Researcher: The target is a PUA domain-containing protein from Candidatus Bathyarchaeota.

Target sequence: MIMKDLQKIRAVADYQFGKNTGTKMFPDTVRIVFSKNTGKIRHIFLEDQLLATMRPTTGLFVLTIAGAQRLTHEVIPLRLWVKLVDYAEPFVAKGRSAFAKHVIDADENIRPKDEVVILDSENNVLAVGKALLSGTEMKAFTRGIAVRVRRGVTEKS

Starting minibinder sequence: GEPLWRKLLTESEIRRVRKIAERVLAPYGPQLRKAIRENPDLNDPKAIAKFIDENEDLFVPYIDEVEEIGEIDDDALIDNIVEILRE

Computed backbone of the complex, before any changes:
């Protein structure tokens, strides 16, 4: 791993998830995996656990459950989070998308297409996915999908 | 060795990526697909990747679909396109 690549992934994480995120998410012991076909950065591993993948289309990260758990534990203040009413949690943890009517709170800085972390009331990660609404819209809307879930915490791999 | 996307994706997800690759090639009729297949500049994963990068507007919807299947990996799409072209 070369320092330039580590600095790049840290800078992208700072941009996407907030100031000082990169050094906390990606210590110098991470393993960066590159696309075989394009040579661009793709996967970031820590201790053989995949944390994040860099989207080829945007150059921004999507998170695994492990990556979201690390982000939630290591980064203060946490950005791009969504919290659900308790009875919706089991469905979202299994990988179902989160409806706006079940959102009890959300980071108001969320914009559509952002990678977001869905949390329970104890700040445990339930799921990761893509916002379809802004943070303000998620809190206000009573209909529609707020987050298209890509992976839930109890979902088998 | 084995591509990383085969380790990260389930068999079901791999089949879904293959179907996306088939749709990438579907707009090209048999004659054009044959011409692409027989062009050394396009019948190679790195050449396909470069062509996709230079023509992003045409491929963004397909790359977006692959990115929604599981772990994001444009190598999976590119490798499957090459596999189809080599048939």
């Amino acid at each position: 791993m070369i320092m330039k690549d580590l600095q790049k992934i840290r800078a992208v994480a700072d941009y996407q998830f907030g100031k000082n995120t990169g050094t906390k998410m990606f210590p110098d012991t991470v393993r960066i995996v590159f696309s075989k076909n394009t040579g661009k950065i793709r996967h970031i591993f820590l201790e053989d656990q995949l944390l994040a993948t860099m989207r080829p289309t945007t150059g921004l990260f999507v998170l695994t459950i492990a990556g979201a758990q690390r982000l939630t534990h290591e980064v203060i203040p946490l950005r791009l989070w969504v919290k659900l009413v308790d009875y919706a949690e089991p469905f979202v943890a299994k990988g179902r998308s989160a409806f706006a009517k079940h959102v009890i709170d959300a980071d108001e800085n969320i914009r559509p297409k952002d990678e977001v972390v869905i949390l329970d009331s104890e700040n445990n990660v339930l799921a990761v996915g893509k916002a379809l609404l802004s943070g303000t819209e998620m809190k206000a809307f009573t209909r529609g999908i707020a987050v298209r879930v890509r992976r839930g915490v109890t979902e088998k791999s | 060795g084995e591509p990383l996307w085969r380790k990260l994706l389930t068999e079901s997800e791999i089949r879904r990526v293959r179907k996306i690759a088939e749709r990438v090639l579907a707009p090209y009729g048999p004659q054009l697909r044959k011409a692409i297949r027989e062009n050394p500049d396009l019948n190679d994963p790195k050449a396909i990747a470069k062509f996709i990068d230079e023509n992003e507007d045409l491929f963004v919807p397909y790359i977006d679909e692959v990115e929604e299947i599981g772990e994001i990996d444009d190598d999976a799409l590119i490798d499957n396109i090459v596999e189809i072209l080599r048939e």

All structures and binding outcomes here are computational predictions, and none has been measured.

What does P45→G, in the binder's fourth helix, do?

Modeller: It is predicted to boost binding greatly, and this mutant becomes the parent, the design that further mutations build on. Proline and glycine both only graze target N37. Elsewhere, binder E68 gains a salt bridge with target R148, and binder E71 settles against target R150. Removing a rigid proline may let the binder adjust its fit.

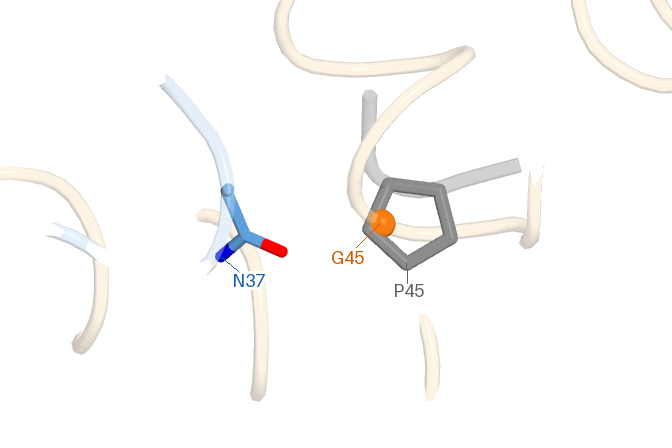
P45→G beside target N37, with the old side chain in gray, the new residue in orange and target residues in blue. In every panel, a dashed line is a polar contact in that particular model; the text counts only contacts that most of the models share.

Researcher: And I72→A, in the loop between the binder's fifth and sixth helices?

Modeller: This is predicted to be very helpful, and it is carried forward. The isoleucine only brushes target H43 and T53, and alanine makes no lasting contact. However, binder D73 gains a hydrogen bond to target H43, and binder I63 meets target P56. Binder E71 trades its contacts with target T53 and R150 for packing against L50. The smaller side chain plausibly lets the loop reseat.

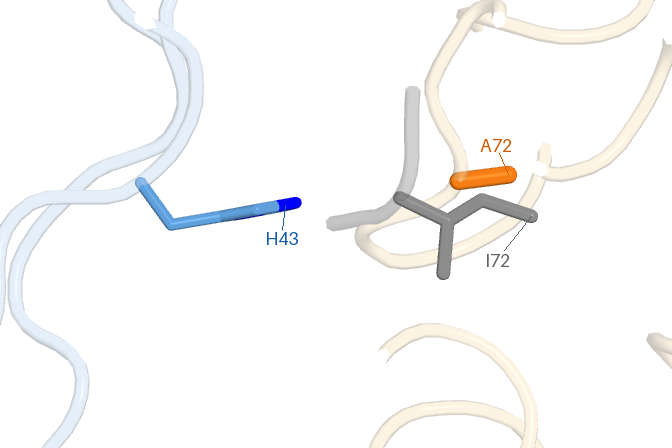
I72→A, shown with target H43.

Researcher: What about D73→T, next along that loop?

Modeller: It is predicted to diminish binding sharply, so the parent stays. The aspartate lies against target R42 and hydrogen bonds to target H43, whereas the threonine mutant cannot be placed reliably on the target. Losing a negative charge beside an arginine may be more than this parent can absorb.

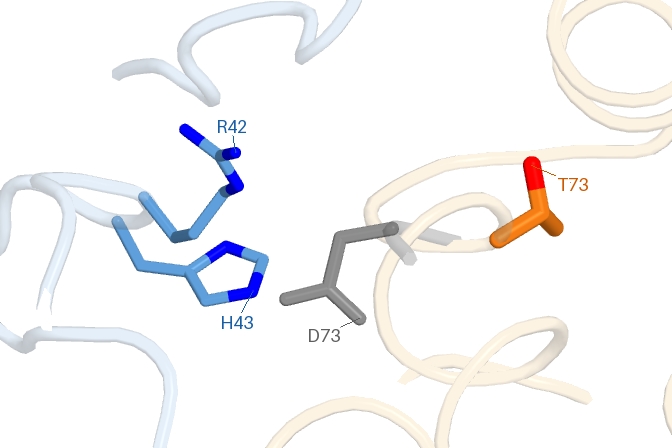
D73→T overlaid on the parent's pose, with target R42 and H43.

Researcher: How does D74→Q, in the binder's sixth helix, fare?

Modeller: It is predicted to be very harmful and is not kept. Binder D74 forms a salt bridge with target R42 and rests against target P56. With glutamine, no dependable binding arrangement emerges. A neutral amide can hydrogen bond but cannot pair charges with arginine, which suggests that the charge, the shorter length or both matter here.

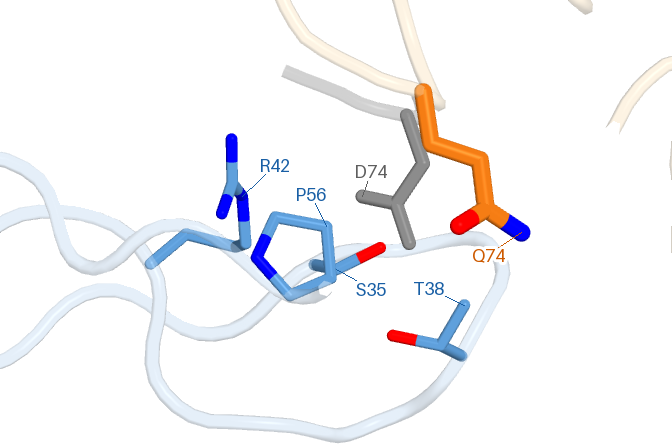
D74→Q among target S35, T38, R42 and P56.

Researcher: What happens with E67→Q, in the binder's fifth helix?

Modeller: The mutation is predicted to be harmless, but brings no gain, so the parent keeps E67. The glutamate lies across target R55, P56 and T57, with a salt bridge to R55 and hydrogen bonds to the side chain and backbone of T57. Glutamine retains only the packing against R55, while binder V60 comes to rest on target T57. That may compensate, or the glutamate's contacts may contribute less than they appear to.

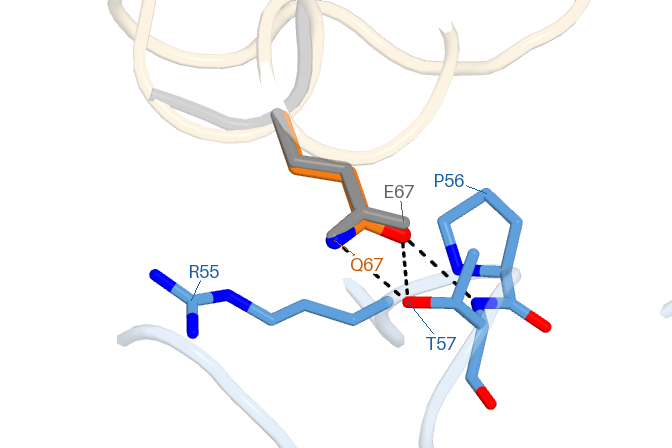
E67→Q with target R55, P56 and T57.

Researcher: And D79→T, in the binder's sixth helix?

Modeller: Binding is predicted to diminish greatly, and D79 stays. The aspartate hydrogen bonds to target N37, while the mutant has no convincing position on the target. Threonine may not reach the same partner, and its branching near the backbone is generally less comfortable in a helix.

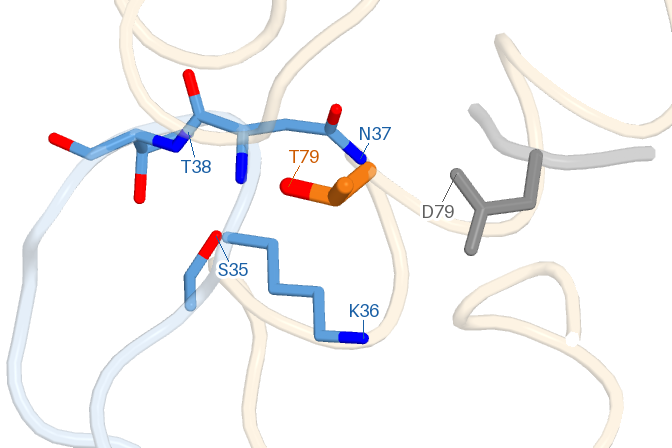
D79→T overlaid on the parent's pose, with target S35, K36, N37 and T38.

Researcher: What does an aromatic residue do in the binder's loop, with D73→Y?

Modeller: It is predicted to be very harmful, so it is dropped. Tyrosine leans on target P56 in place of the aspartate's contacts with target R42 and H43. Binder I63 also loses target P56, binder E67 loses its packing against target T57, and binder E68 loses a salt bridge with target R55. The bulky ring seems to disturb the seating of the fifth helix.

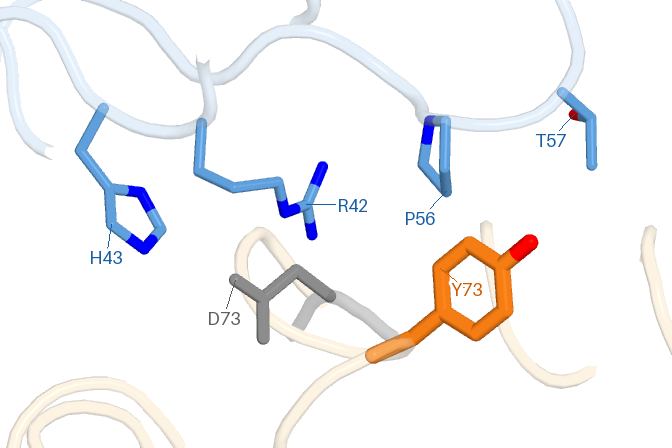
D73→Y with target R42, H43, P56 and T57.

Researcher: How about D64→E, in the binder's fifth helix?

Modeller: That is predicted to boost binding, and it joins P45→G/I72→A in the parent. The aspartate hydrogen bonds to target T57, whereas glutamate packs against it. The charge is the same, so the extra methylene group may simply give a more comfortable reach to this target loop.

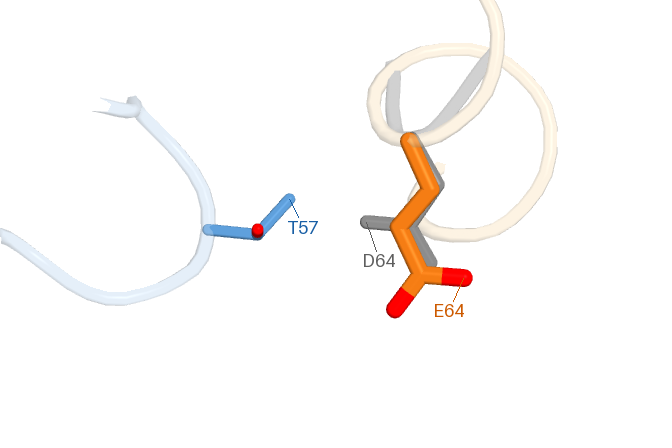
D64→E beside target T57.

Researcher: What does D73→T do in this parent?

Modeller: Here it is predicted to be harmless, though it is not adopted. Threonine keeps the packing against target R42 and adds target P56, but lacks the hydrogen bond to target H43. Binder D75 also loses its hydrogen bond to the backbone of target N37. The two parents given this mutation differ only by D64→E, so E64 may make the interface more forgiving.

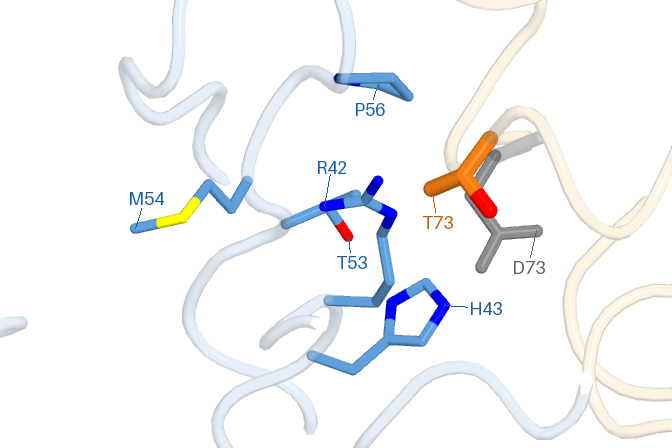
D73→T with target R42, H43, T53, M54 and P56.

Researcher: And the charge reversal K34→E, in the binder's third helix?

Modeller: Predicted binding is essentially unchanged, and the parent stays. Neither lysine nor glutamate makes a persistent contact with the target, which probably explains why the charge matters so little.

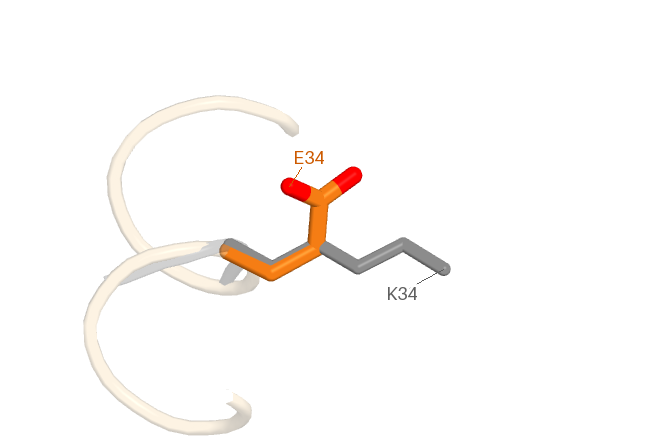
K34→E, with no target residue near enough to be drawn.

Researcher: What comes of V60→L, in the binder's fifth helix?

Modeller: It is predicted to be neutral, so V60 remains. Valine just skims target T57, and the longer leucine rests against it. That added contact with a small polar residue apparently offers too little to matter.

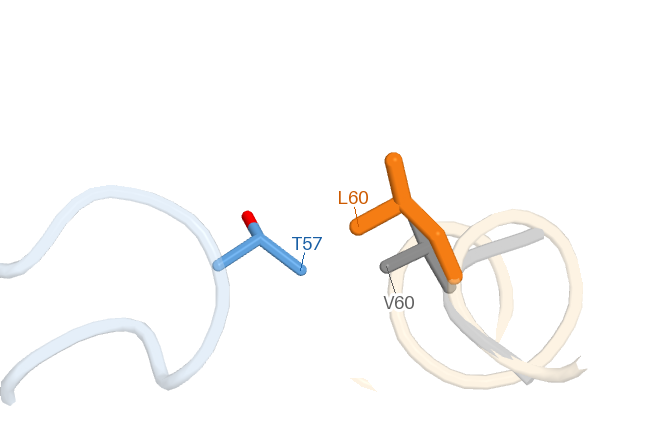
V60→L next to target T57.

Researcher: And I78→V, in the binder's sixth helix?

Modeller: This one is predicted to diminish binding and is set aside. Isoleucine sits against target N37, which valine, a carbon shorter, hardly reaches. Binder L4 gains contact with target V33, and binder E71 a hydrogen bond to target T53, but these do not seem to offset the looser fit at N37.

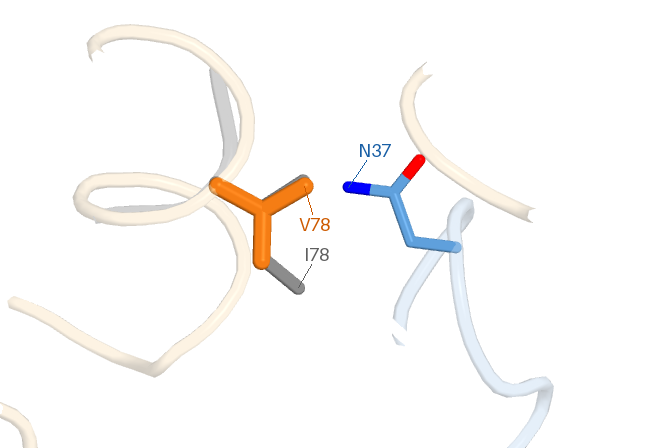
I78→V beside target N37.

Researcher: What about E13→Y, in the binder's second helix?

Modeller: It is predicted to be very harmful, and the parent keeps E13. The glutamate forms a salt bridge with target R151, and the tyrosine mutant yields no trustworthy complex. Losing that charge pair is a likely cause, although the ring's bulk could contribute.

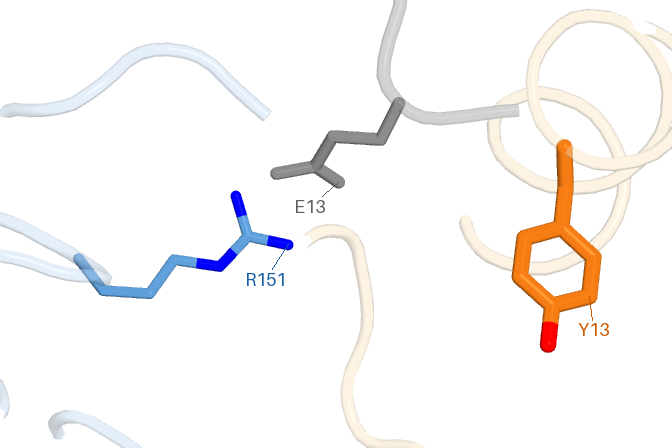
E13→Y overlaid on the parent's pose, with target R151.

Researcher: How does the binder respond to I78→H?

Modeller: The mutation is predicted to be harmless, with no advantage that would displace the parent. Like isoleucine, histidine lies against target N37, and it adds a hydrogen bond there. Target H43 gains a backbone hydrogen bond with binder E71, while its hydrogen bond with binder D73 gives way to packing. Taken with the valine mutant, this suggests that reaching N37 matters more than being hydrophobic.

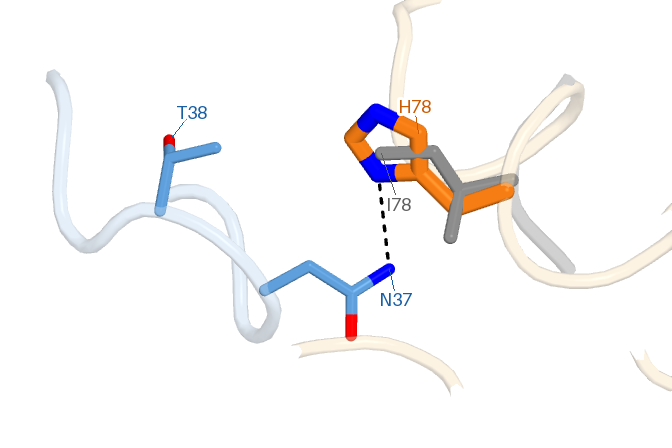
I78→H with target N37 and T38.

Researcher: And N43→D, in the loop before the binder's fourth helix?

Modeller: It is predicted to leave binding about the same and is not carried forward. Asparagine only grazes target N37, and aspartate has no regular partner on the target, so there appears to be little at stake.

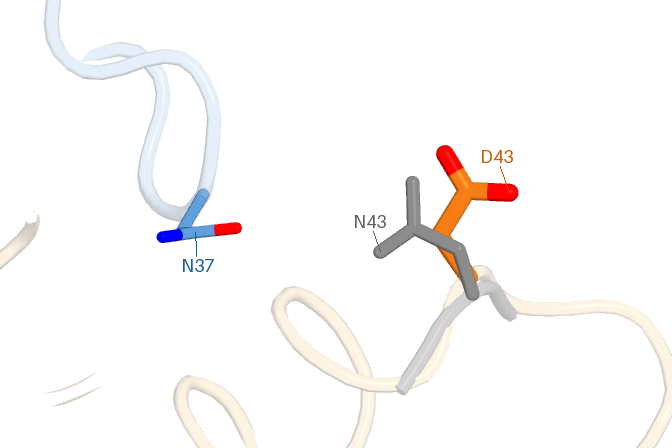
N43→D, shown with target N37.

Researcher: What does E13→W do in the binder's second helix?

Modeller: It is predicted to diminish binding severely, so the parent stands. Tryptophan cannot form the glutamate's salt bridge with target R151, and the mutant's placement is uncertain. Aromatic rings can stack against arginine, but neither tyrosine nor tryptophan seems able to stand in for the acid here.

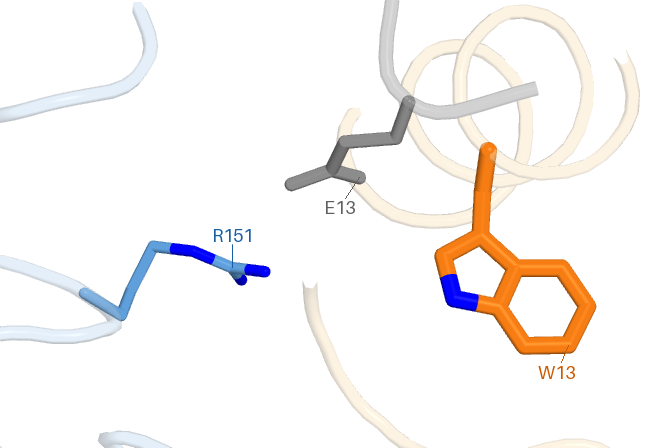
E13→W with target R151.

Researcher: How about P3→K, near the binder's amino terminus?

Modeller: No real change in binding is predicted, and P3 is retained. Proline makes only glancing contact with target K36, and lysine makes none that lasts. The position appears peripheral to the interface.

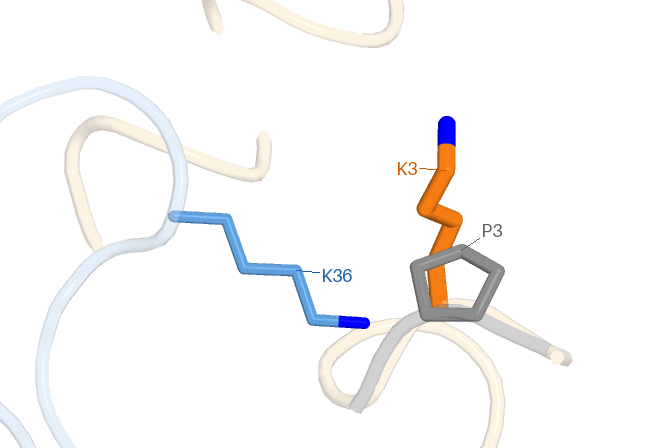
P3→K, shown with target K36.

Researcher: And D73→M, in the loop before the binder's sixth helix?

Modeller: It is predicted to be very harmful and is not kept. The aspartate contacts target R42 and H43, while methionine leaves the binder without a well-defined position. Alongside the tyrosine and threonine mutants, this suggests a preference for a short polar side chain, with aspartate the most dependable.

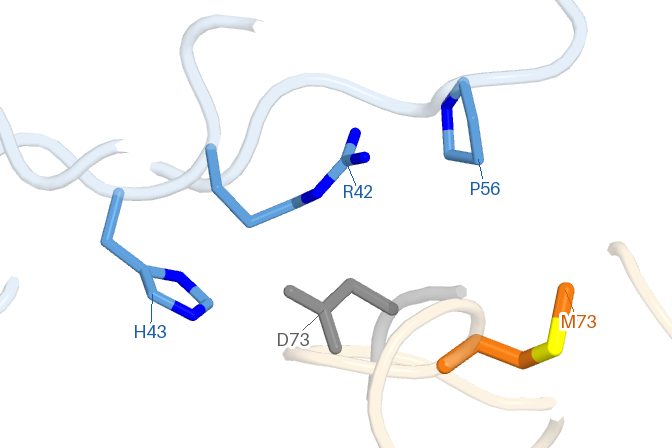
D73→M with target R42, H43 and P56.

Researcher: Which design ranks highest overall?

Modeller: The one carrying P45→G/I72→A/D64→E. It is predicted to bind far better than the start, and its interface is modelled with confidence.

Its sequence: GEPLWRKLLTESEIRRVRKIAERVLAPYGPQLRKAIRENPDLNDGKAIAKFIDENEDLFVPYIEEVEEIGEADDDALIDNIVEILRE

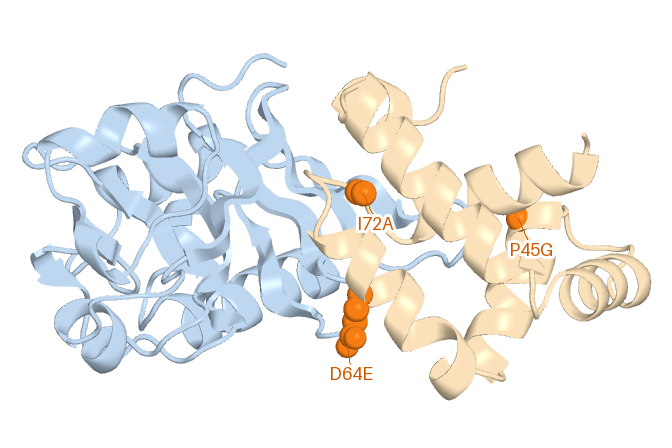
The whole final complex, with the target pale blue, the binder pale orange and the side chains changed by P45→G/I72→A/D64→E as orange spheres.

Researcher: What does this target want from a binder?

Modeller: The predictions favor acidic side chains facing its basic and polar surface. Binder E13 pairs with target R151 and binder D74 with target R42, while binder D73 hydrogen bonds to target H43. Binder D75 and D79 engage the target stretch from S35 to N37, supported by a side chain at binder position 78 large enough to reach N37, either isoleucine or histidine.

Along target R55 to T57, the favored design places binder I63, E64 and E67, with glutamate preferred over aspartate at 64 and glutamine tolerated at 67. Binder L4 covers target H43 and F45, binder L8 and E71 meet target L50, and binder E68 pairs with target K130, though no mutant tests those four binder positions, I63 or D75 directly. Small residues are favored at binder positions 45 and 72, probably because they let other residues fit.

The predictions argue against aromatics at binder position 13, tyrosine or methionine at 73, glutamine at 74, valine at 78 and threonine at 79. Threonine at 73 is a risk, predicted to be tolerated only in the parent carrying E64.